Designing a minibinder against TATA-binding protein-associated factor 172-like

The target is TATA-binding protein-associated factor 172-like, from Euteleostomi.

Target sequence: MNETGVHKTVDVLLKLLTQEQWEVRHGGLLGIKYALAVRQDVINTLLPKVLTRIIEGLQDLDDDVRAVAAASLVPVVESLVYLQTQKVNIFAFFSYRAFYICCVAC

Starting binder sequence: GKMEIIIEIIKLLKKINPKDAAIFDELEKLLKENPGDEEVMENVVAILQGIKNEVKKPPKELEELFEKAKKA

The predicted pose of the binder on its target:
């Protein structure tokens, strides 16, 4: 029973990210942005599912999709350390996290 | 009930922002496939609230529906 309501919701939104129409990919990332923003309490459990797709969105052909993918990373900054399967970049994340939190929270 | 109120919120948001209809359709489908799941309903309401907060002039009806959904 590791499927919670927020995971069901995110799974639905992830399906939109692989569609041909840019409007659909944009909507999926917009939903993911808000899901991450409003459920920061469980963001650690969501990031393994969404982070690769967000990074792919940063490379989308459409400018609006790239913009919303970038916006969805704002709630992610604090949790990037959890998603490193590679252990070597923790100090870079501390510097990045401190800057991002200062800019967003203020 | 609460799900019916959330579906009305979705209808209004689709009228306001039709280019994002796909997210609203998938959220509606999720609600209908998971009736009685309070966490799904709460998560959907929270996402819709976030989207509503980016609308420049939300209609009064939309604000009233969110208040109703919180009470239900």
């Amino acid at each position: 029973m590791n499927e919670t309501g927020v995971h069901k919701t995110v799974d639905v939104l992830l399906k939109l990210l692989t569609q041909e129409q840019w409007e659909v990919r944009h909507g999926g990332l917009l939903g993911i942005k808000y899901a991450l923003a409003v459920r920061q309490d469980v963001i650690n459990t969501l990031l393994p599912k969404v982070l690769t797709r967000i990074i792919e969105g940063l490379q989308d052909l459409d400018d609006d999709v790239r913009a919303v993918a970038a916006a969805s990373l704002v709630p992610v900054v604090e949790s990037l350390v959890y998603l490193q399967t590679q252990k070597v970049n923790i100090f870079a994340f501390f510097s990045y996290r401190a800057f991002y939190i200062c800019c967003v929270a203020c | 009930g609460k799900m019916e109120i959330i579906i009305e919120i979705i209808k209004l948001l689709k009228k306001i922002n039709p280019k994002d209809a796909a997210i609203f359709d998938e959220l509606e489908k999720l609600l209908k496939e998971n009736p009685g799941d309070e966490e799904v309903m709460e998560n959907v309401v929270a996402i819709l609230q976030g989207i509503k907060n980016e609308v420049k002039k939300p209609p009064k009806e939309l604000e009233e529906l969110f208040e109703k959904a919180k009470k239900a």

All structures and outcomes here are computed, so stronger or weaker binding means a prediction and never a measurement.

The first variant is D20→S + E54→L. Binder D20, in a loop, hydrogen-bonds to target H26, while E54, in helix 3, forms a salt bridge with target K33 and both hydrogen-bonds to and rests against Y34. Predicted binding is far weaker. The variant cannot be placed reliably on the target, so its contacts are unknown. Losing polar anchors at two sites may be the cause, but neither swap can be blamed alone. The starting sequence remains the working design.

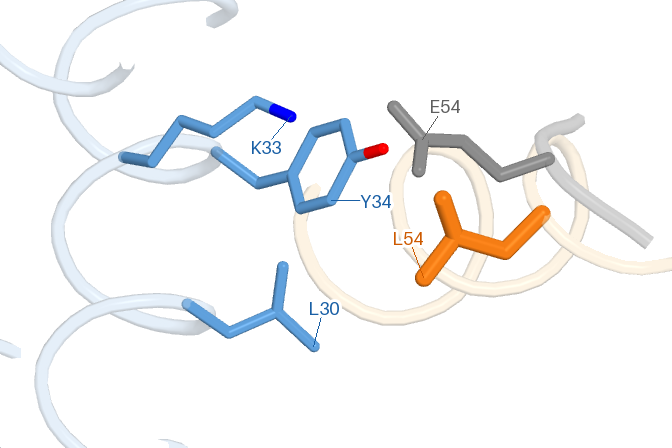
E54→L near target L30, K33 and Y34, with the variant laid onto the starting pose, the old side chain gray, the new one orange and target residues blue. The close-ups each come from a single predicted structure, whose polar contacts are dashed; a bond that most other predictions lack is treated as absent in the text.

The swap I23→L alters a residue in binder helix 2 that lies against target L13 and G27. Predicted binding becomes much stronger, and this is the new working design. L23 keeps G27 and trades L13 for target L30 and G31. Elsewhere, binder K19 meets target W22, and binder E39 gains a hydrogen bond to the V6 backbone while leaving T4. Leucine branches farther from its backbone than isoleucine does, which probably suits the shallow hollow left by the target's glycines.

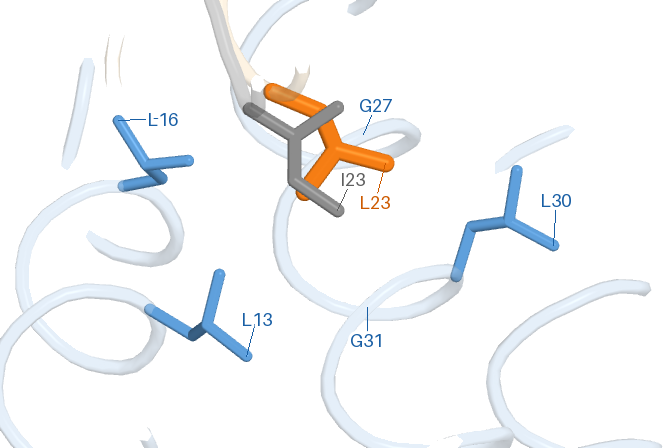
I23→L with target L13, L16, G27, L30 and G31.

With L23→F, an aromatic ring replaces the leucine touching target G27, L30 and G31. The predicted effect is strongly negative, and leucine stays. F23 touches both glycines and L13 but misses target L30, and binder E39 loses its bond to the V6 backbone. Since isoleucine and phenylalanine both fall well short of leucine, shape seems to matter more here than hydrophobic bulk.

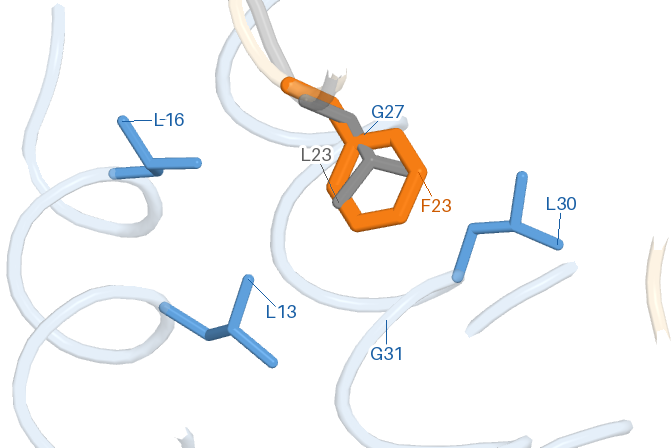
L23→F with target L13, L16, G27, L30 and G31.

Two glutamates in binder helix 3 change in E39→D + E54→M. E39 sits against target G5, hydrogen-bonds to the backbone of G5 and V6, and pairs with R39; E54 bonds to K33 and Y34. Predicted binding is about the same, so neither swap is kept. The shorter D39 retains the G5 contacts and the salt bridge but lets go of V6. M54 lies against target L30 and Y34, and this nonpolar contact may make up for the lost polar bonds.

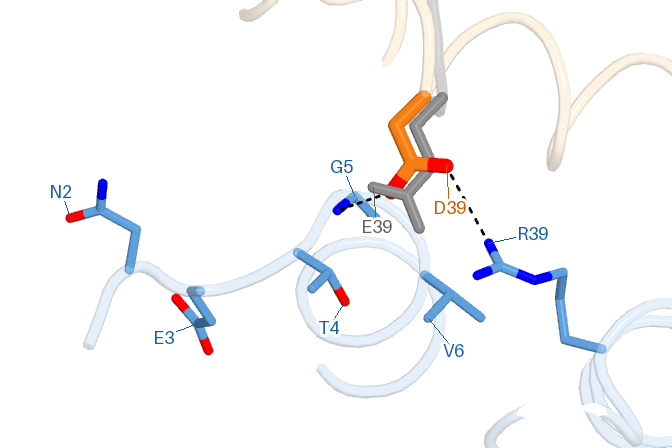
E39→D with target N2, E3, T4, G5, V6 and R39.

Next, E26→Q removes the charge from a helix 2 residue that touches target V12. The predicted effect is neutral, and the working design keeps E26. Glutamine reaches L16 as well as V12. Both partners are nonpolar, so the contact probably relies on the carbon stem that glutamate and glutamine share.

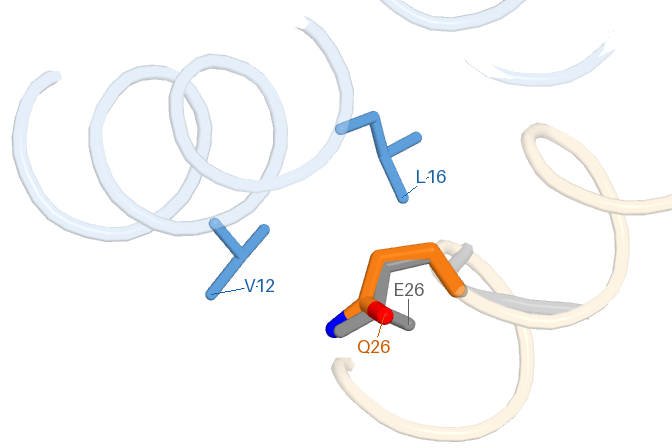
E26→Q with target V12 and L16.

In a binder loop, N34→D adds a charge to a residue that hydrogen-bonds to target K8. Predicted binding hardly moves, and N34 is retained. D34 does form a salt bridge with K8, but an ion pair exposed to water often offers little more than the hydrogen bond it replaces.

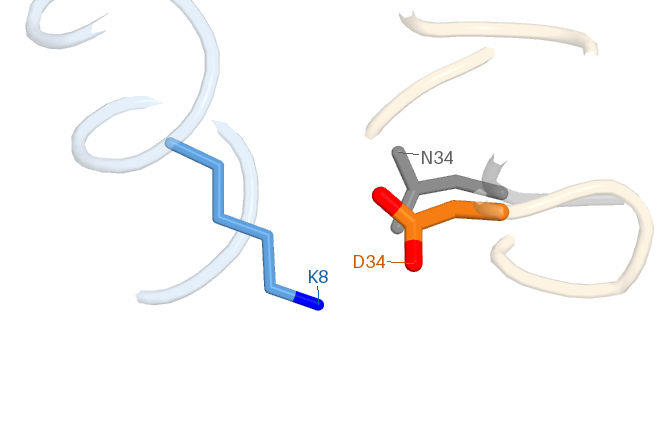
N34→D with target K8.

The swap V40→I adds a carbon to a helix 3 side chain resting on target G5. The variant has stronger predicted binding and becomes the working design. I40 still rests on G5, while binder D37 loses its salt bridge with target K8. The contacts do not explain the gain, though the larger side chain may cover the glycine more fully.

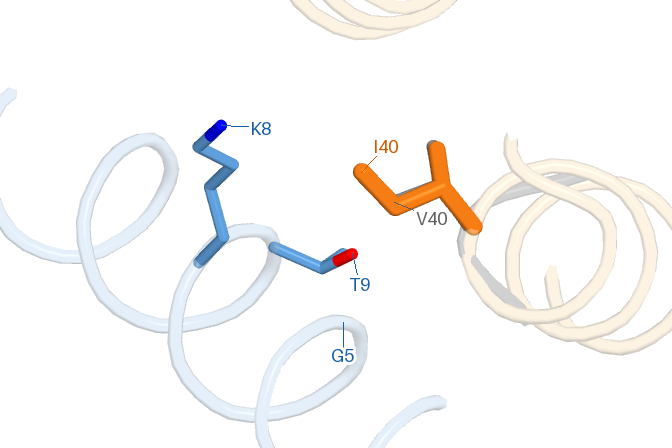
V40→I with target G5, K8 and T9.

Farther along helix 3, I47→T changes a residue nestled against target Y34 and A35. Predicted binding is weaker, so isoleucine stays. T47 keeps only Y34, and binder L30 slips off target V12. Threonine is smaller and carries a hydroxyl, which likely makes it a poorer cover for this nonpolar patch.

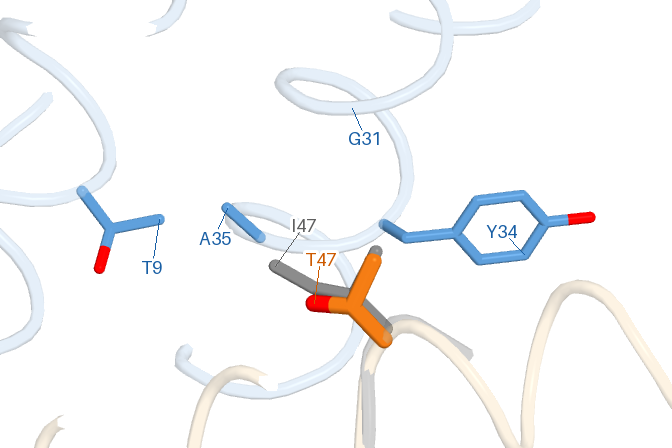
I47→T with target T9, G31, Y34 and A35.

In E39→F, the binder exchanges the glutamate that touches target E3 and G5, bonds to the backbone of G5 and V6, and pairs with R39. The predicted effect is negative, and the swap is dropped. F39 touches only target N2. Binder L30 also loses V12, and binder E54 its salt bridge with K33. A carboxylate can accept hydrogen bonds from the exposed backbone at the start of a helix while pairing with an arginine, and a phenyl ring can take neither role. That would also explain why aspartate was tolerated in the earlier pair.

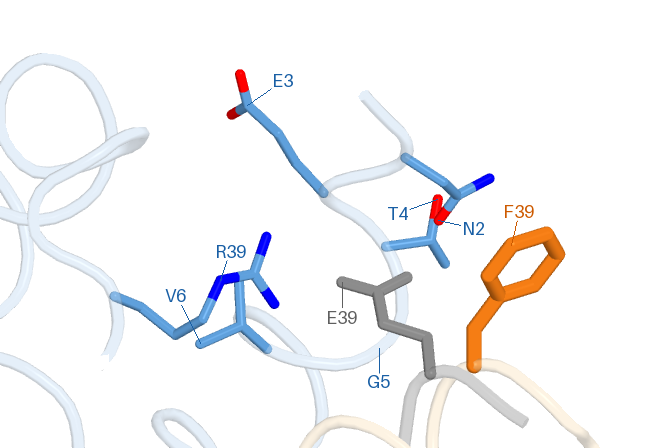
E39→F with target N2, E3, T4, G5, V6 and R39.

The pair E26→Q + L30→I lies in binder helix 2, where E26 touches target V12 and L30 touches T9 and V12. Together they give weaker predicted binding, and the working design stands. Q26 again spans V12 and L16, while I30 touches K8 and T9 but leaves V12. Because E26→Q alone was neutral in an earlier working design, L30→I is the likelier cause, perhaps because isoleucine's shape keeps it off the valine.

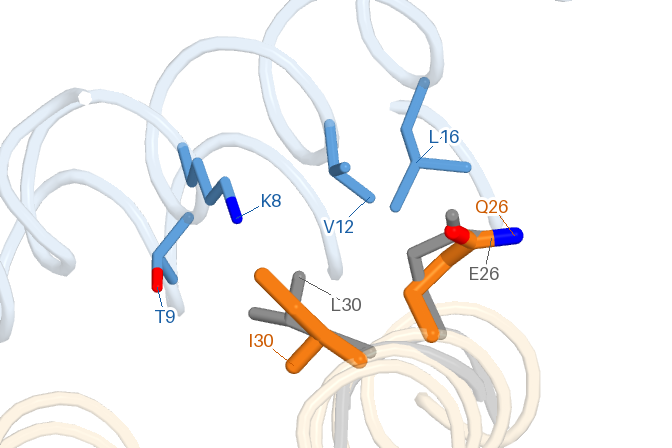
E26→Q + L30→I with target K8, T9, V12 and L16.

The variant K19→I + A46→G changes a binder loop residue lying against target W22 and E23, and a helix 3 residue touching V38. Predicted binding is stronger, and both swaps enter the working design. I19 keeps the same partners, while G46 only grazes V38. Isoleucine may make a better nonpolar partner for the tryptophan ring, or losing the alanine methyl may let helix 3 settle closer. The two contributions cannot be separated.

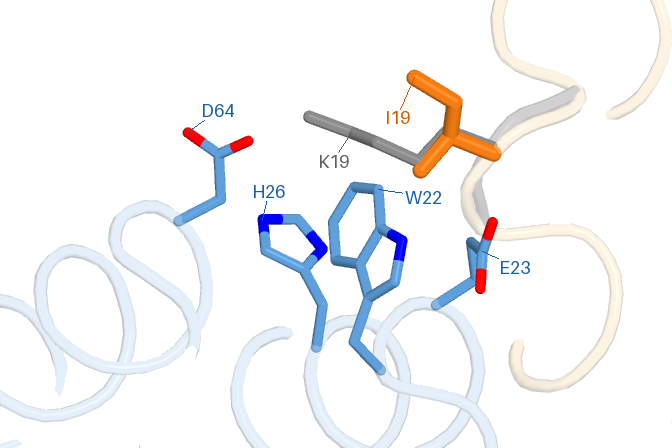
K19→I with target W22, E23, H26 and D64.

On its own, E54→V removes the binder glutamate that pairs with target K33 and bonds to and leans on Y34. There is little change in predicted binding, and E54 remains. V54 scarcely reaches Y34 and can form neither polar bond. Those bonds therefore seem to add little overall, possibly because water competes for them.

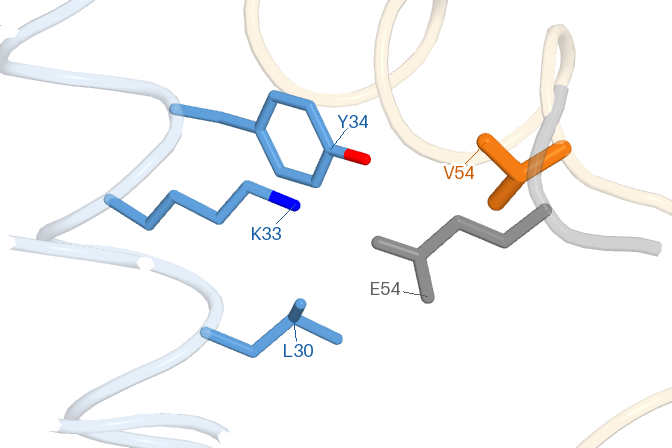
E54→V with target L30, K33 and Y34.

The swap I51→L reshapes a helix 3 side chain in contact with target L30 and Y34. Predicted binding holds level, and the working design is unchanged. L51 touches the same residues, suggesting that this site, unlike binder position 23, accepts either branching pattern.

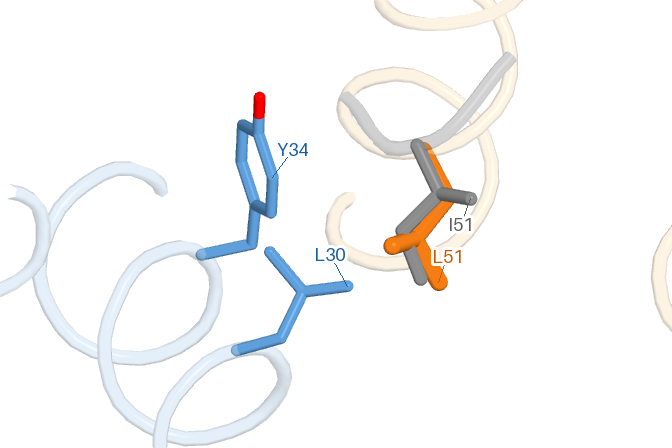
I51→L with target L30 and Y34.

Back in binder helix 2, E26→I makes the residue touching target V12 fully nonpolar. The predicted effect is again neutral, and the swap is not adopted. Like glutamine, isoleucine adds a contact with L16. Charged, polar and nonpolar residues all fare alike here, so reaching L16 appears to be worth little.

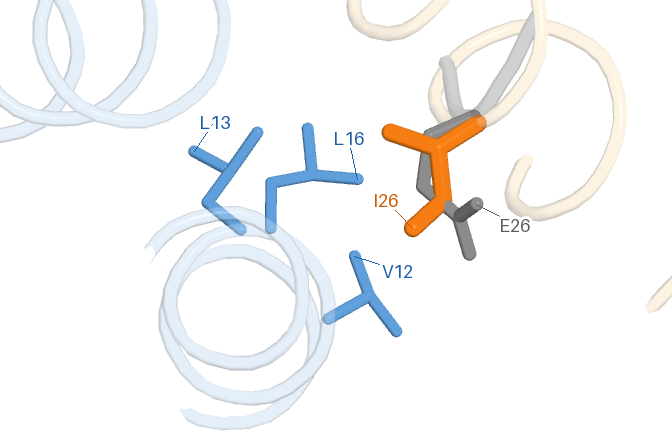
E26→I with target V12, L13 and L16.

In G50→E + E54→I, both binder positions face target Y34. G50 hydrogen-bonds to it through the backbone, and E54 bonds to and rests on it while pairing with K33. Predicted binding weakens, and both swaps are set aside. E50 lies against Y34 without the backbone bond, and I54 makes only glancing contact. Binder I19 also loses target E23, and binder I51 loses target L30. Since the similar E54→V was neutral, the new side chain at 50 may be holding the helix away from the tyrosine, although neither swap is tested alone.

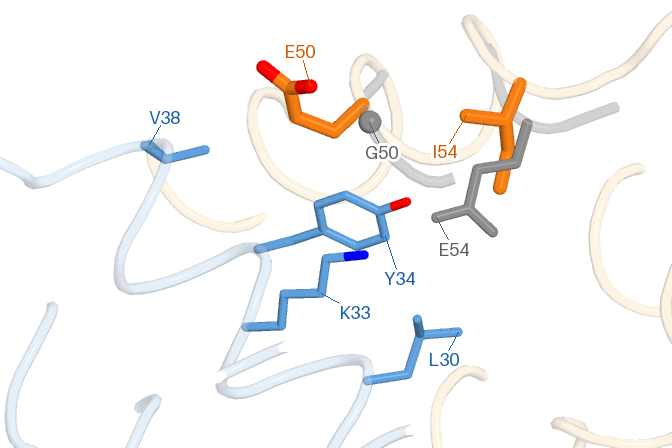
G50→E + E54→I, shown with target L30, K33, Y34 and V38.

The swap E54→M now appears by itself, replacing the binder's polar link to target K33 and Y34. Predicted binding is essentially unchanged, so glutamate is kept. M54 again lies against target L30 and Y34. With both valine and methionine tolerated, the large loss in the first variant more plausibly comes from D20→S, though a problem specific to leucine at 54 is not excluded.

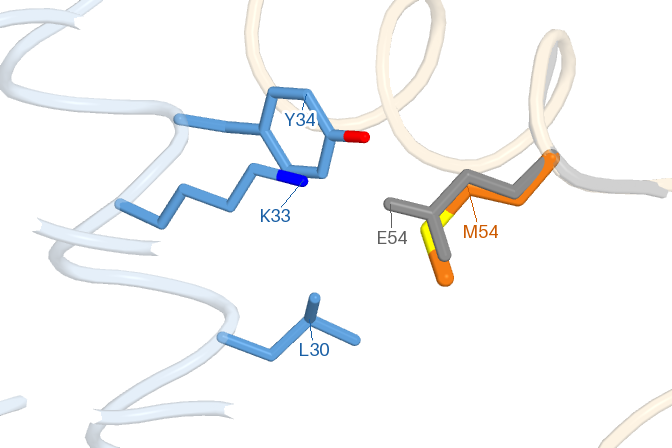
E54→M with target L30, K33 and Y34.

In I19→L, the binder loop residue touching target W22 and E23 changes its branching. The two designs have similar predicted binding, and I19 stays. L19 keeps W22 and exchanges E23 for H26, so either nonpolar side chain seems able to cover the tryptophan.

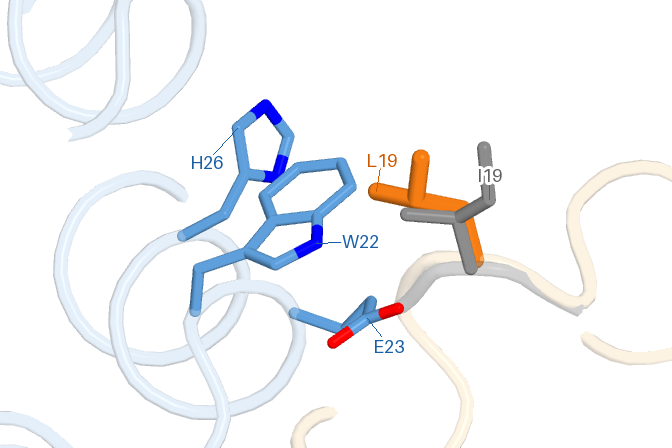
I19→L with target W22, E23 and H26.

The best design overall carries K19→I + I23→L + V40→I + A46→G. Its modelled interface is confident, and its predicted binding is far stronger than that of the starting binder.

Final binder sequence: GKMEIIIEIIKLLKKINPIDAALFDELEKLLKENPGDEEIMENVVGILQGIKNEVKKPPKELEELFEKAKKA

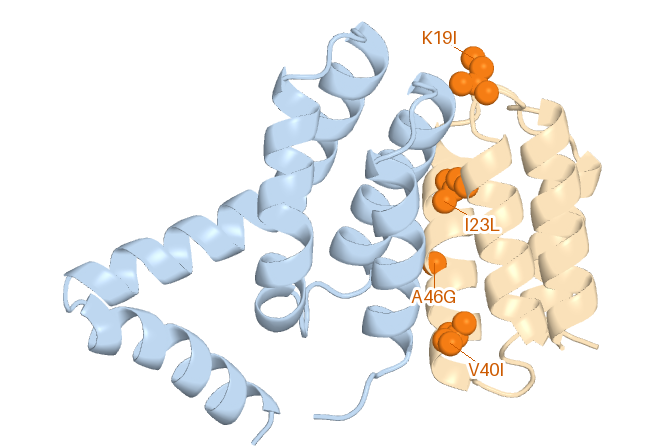
The whole final complex, with the target pale blue, the binder pale orange and the side chains that differ from the start as orange spheres.

For this target, the predictions favor well-fitted aliphatic side chains on its helical surface. The clearest preference is for leucine at binder position 23, against target G27, L30 and G31. Isoleucine is favored at 40, over target G5 and K8, and at 47, against Y34 and A35. Leucine appears preferable at binder position 30, on T9 and V12. Isoleucine or leucine serves at 19, beside W22, and at 51, beside target L30 and Y34. Glycine at 46 is supported only in combination with I19.

Among polar contacts, the predictions favor an acidic residue at binder position 39, facing the target's G5 backbone and R39. Less directly, they support keeping D20 for target H26 and G50 for its backbone bond to Y34. Binder positions 26, 34 and 54 accept several substitutions without predicted gain. The changes to avoid are phenylalanine at 23 or 39, isoleucine at 23 and threonine at 47, and, on the weaker evidence of paired swaps, serine at 20, isoleucine at 30 and glutamate at 50.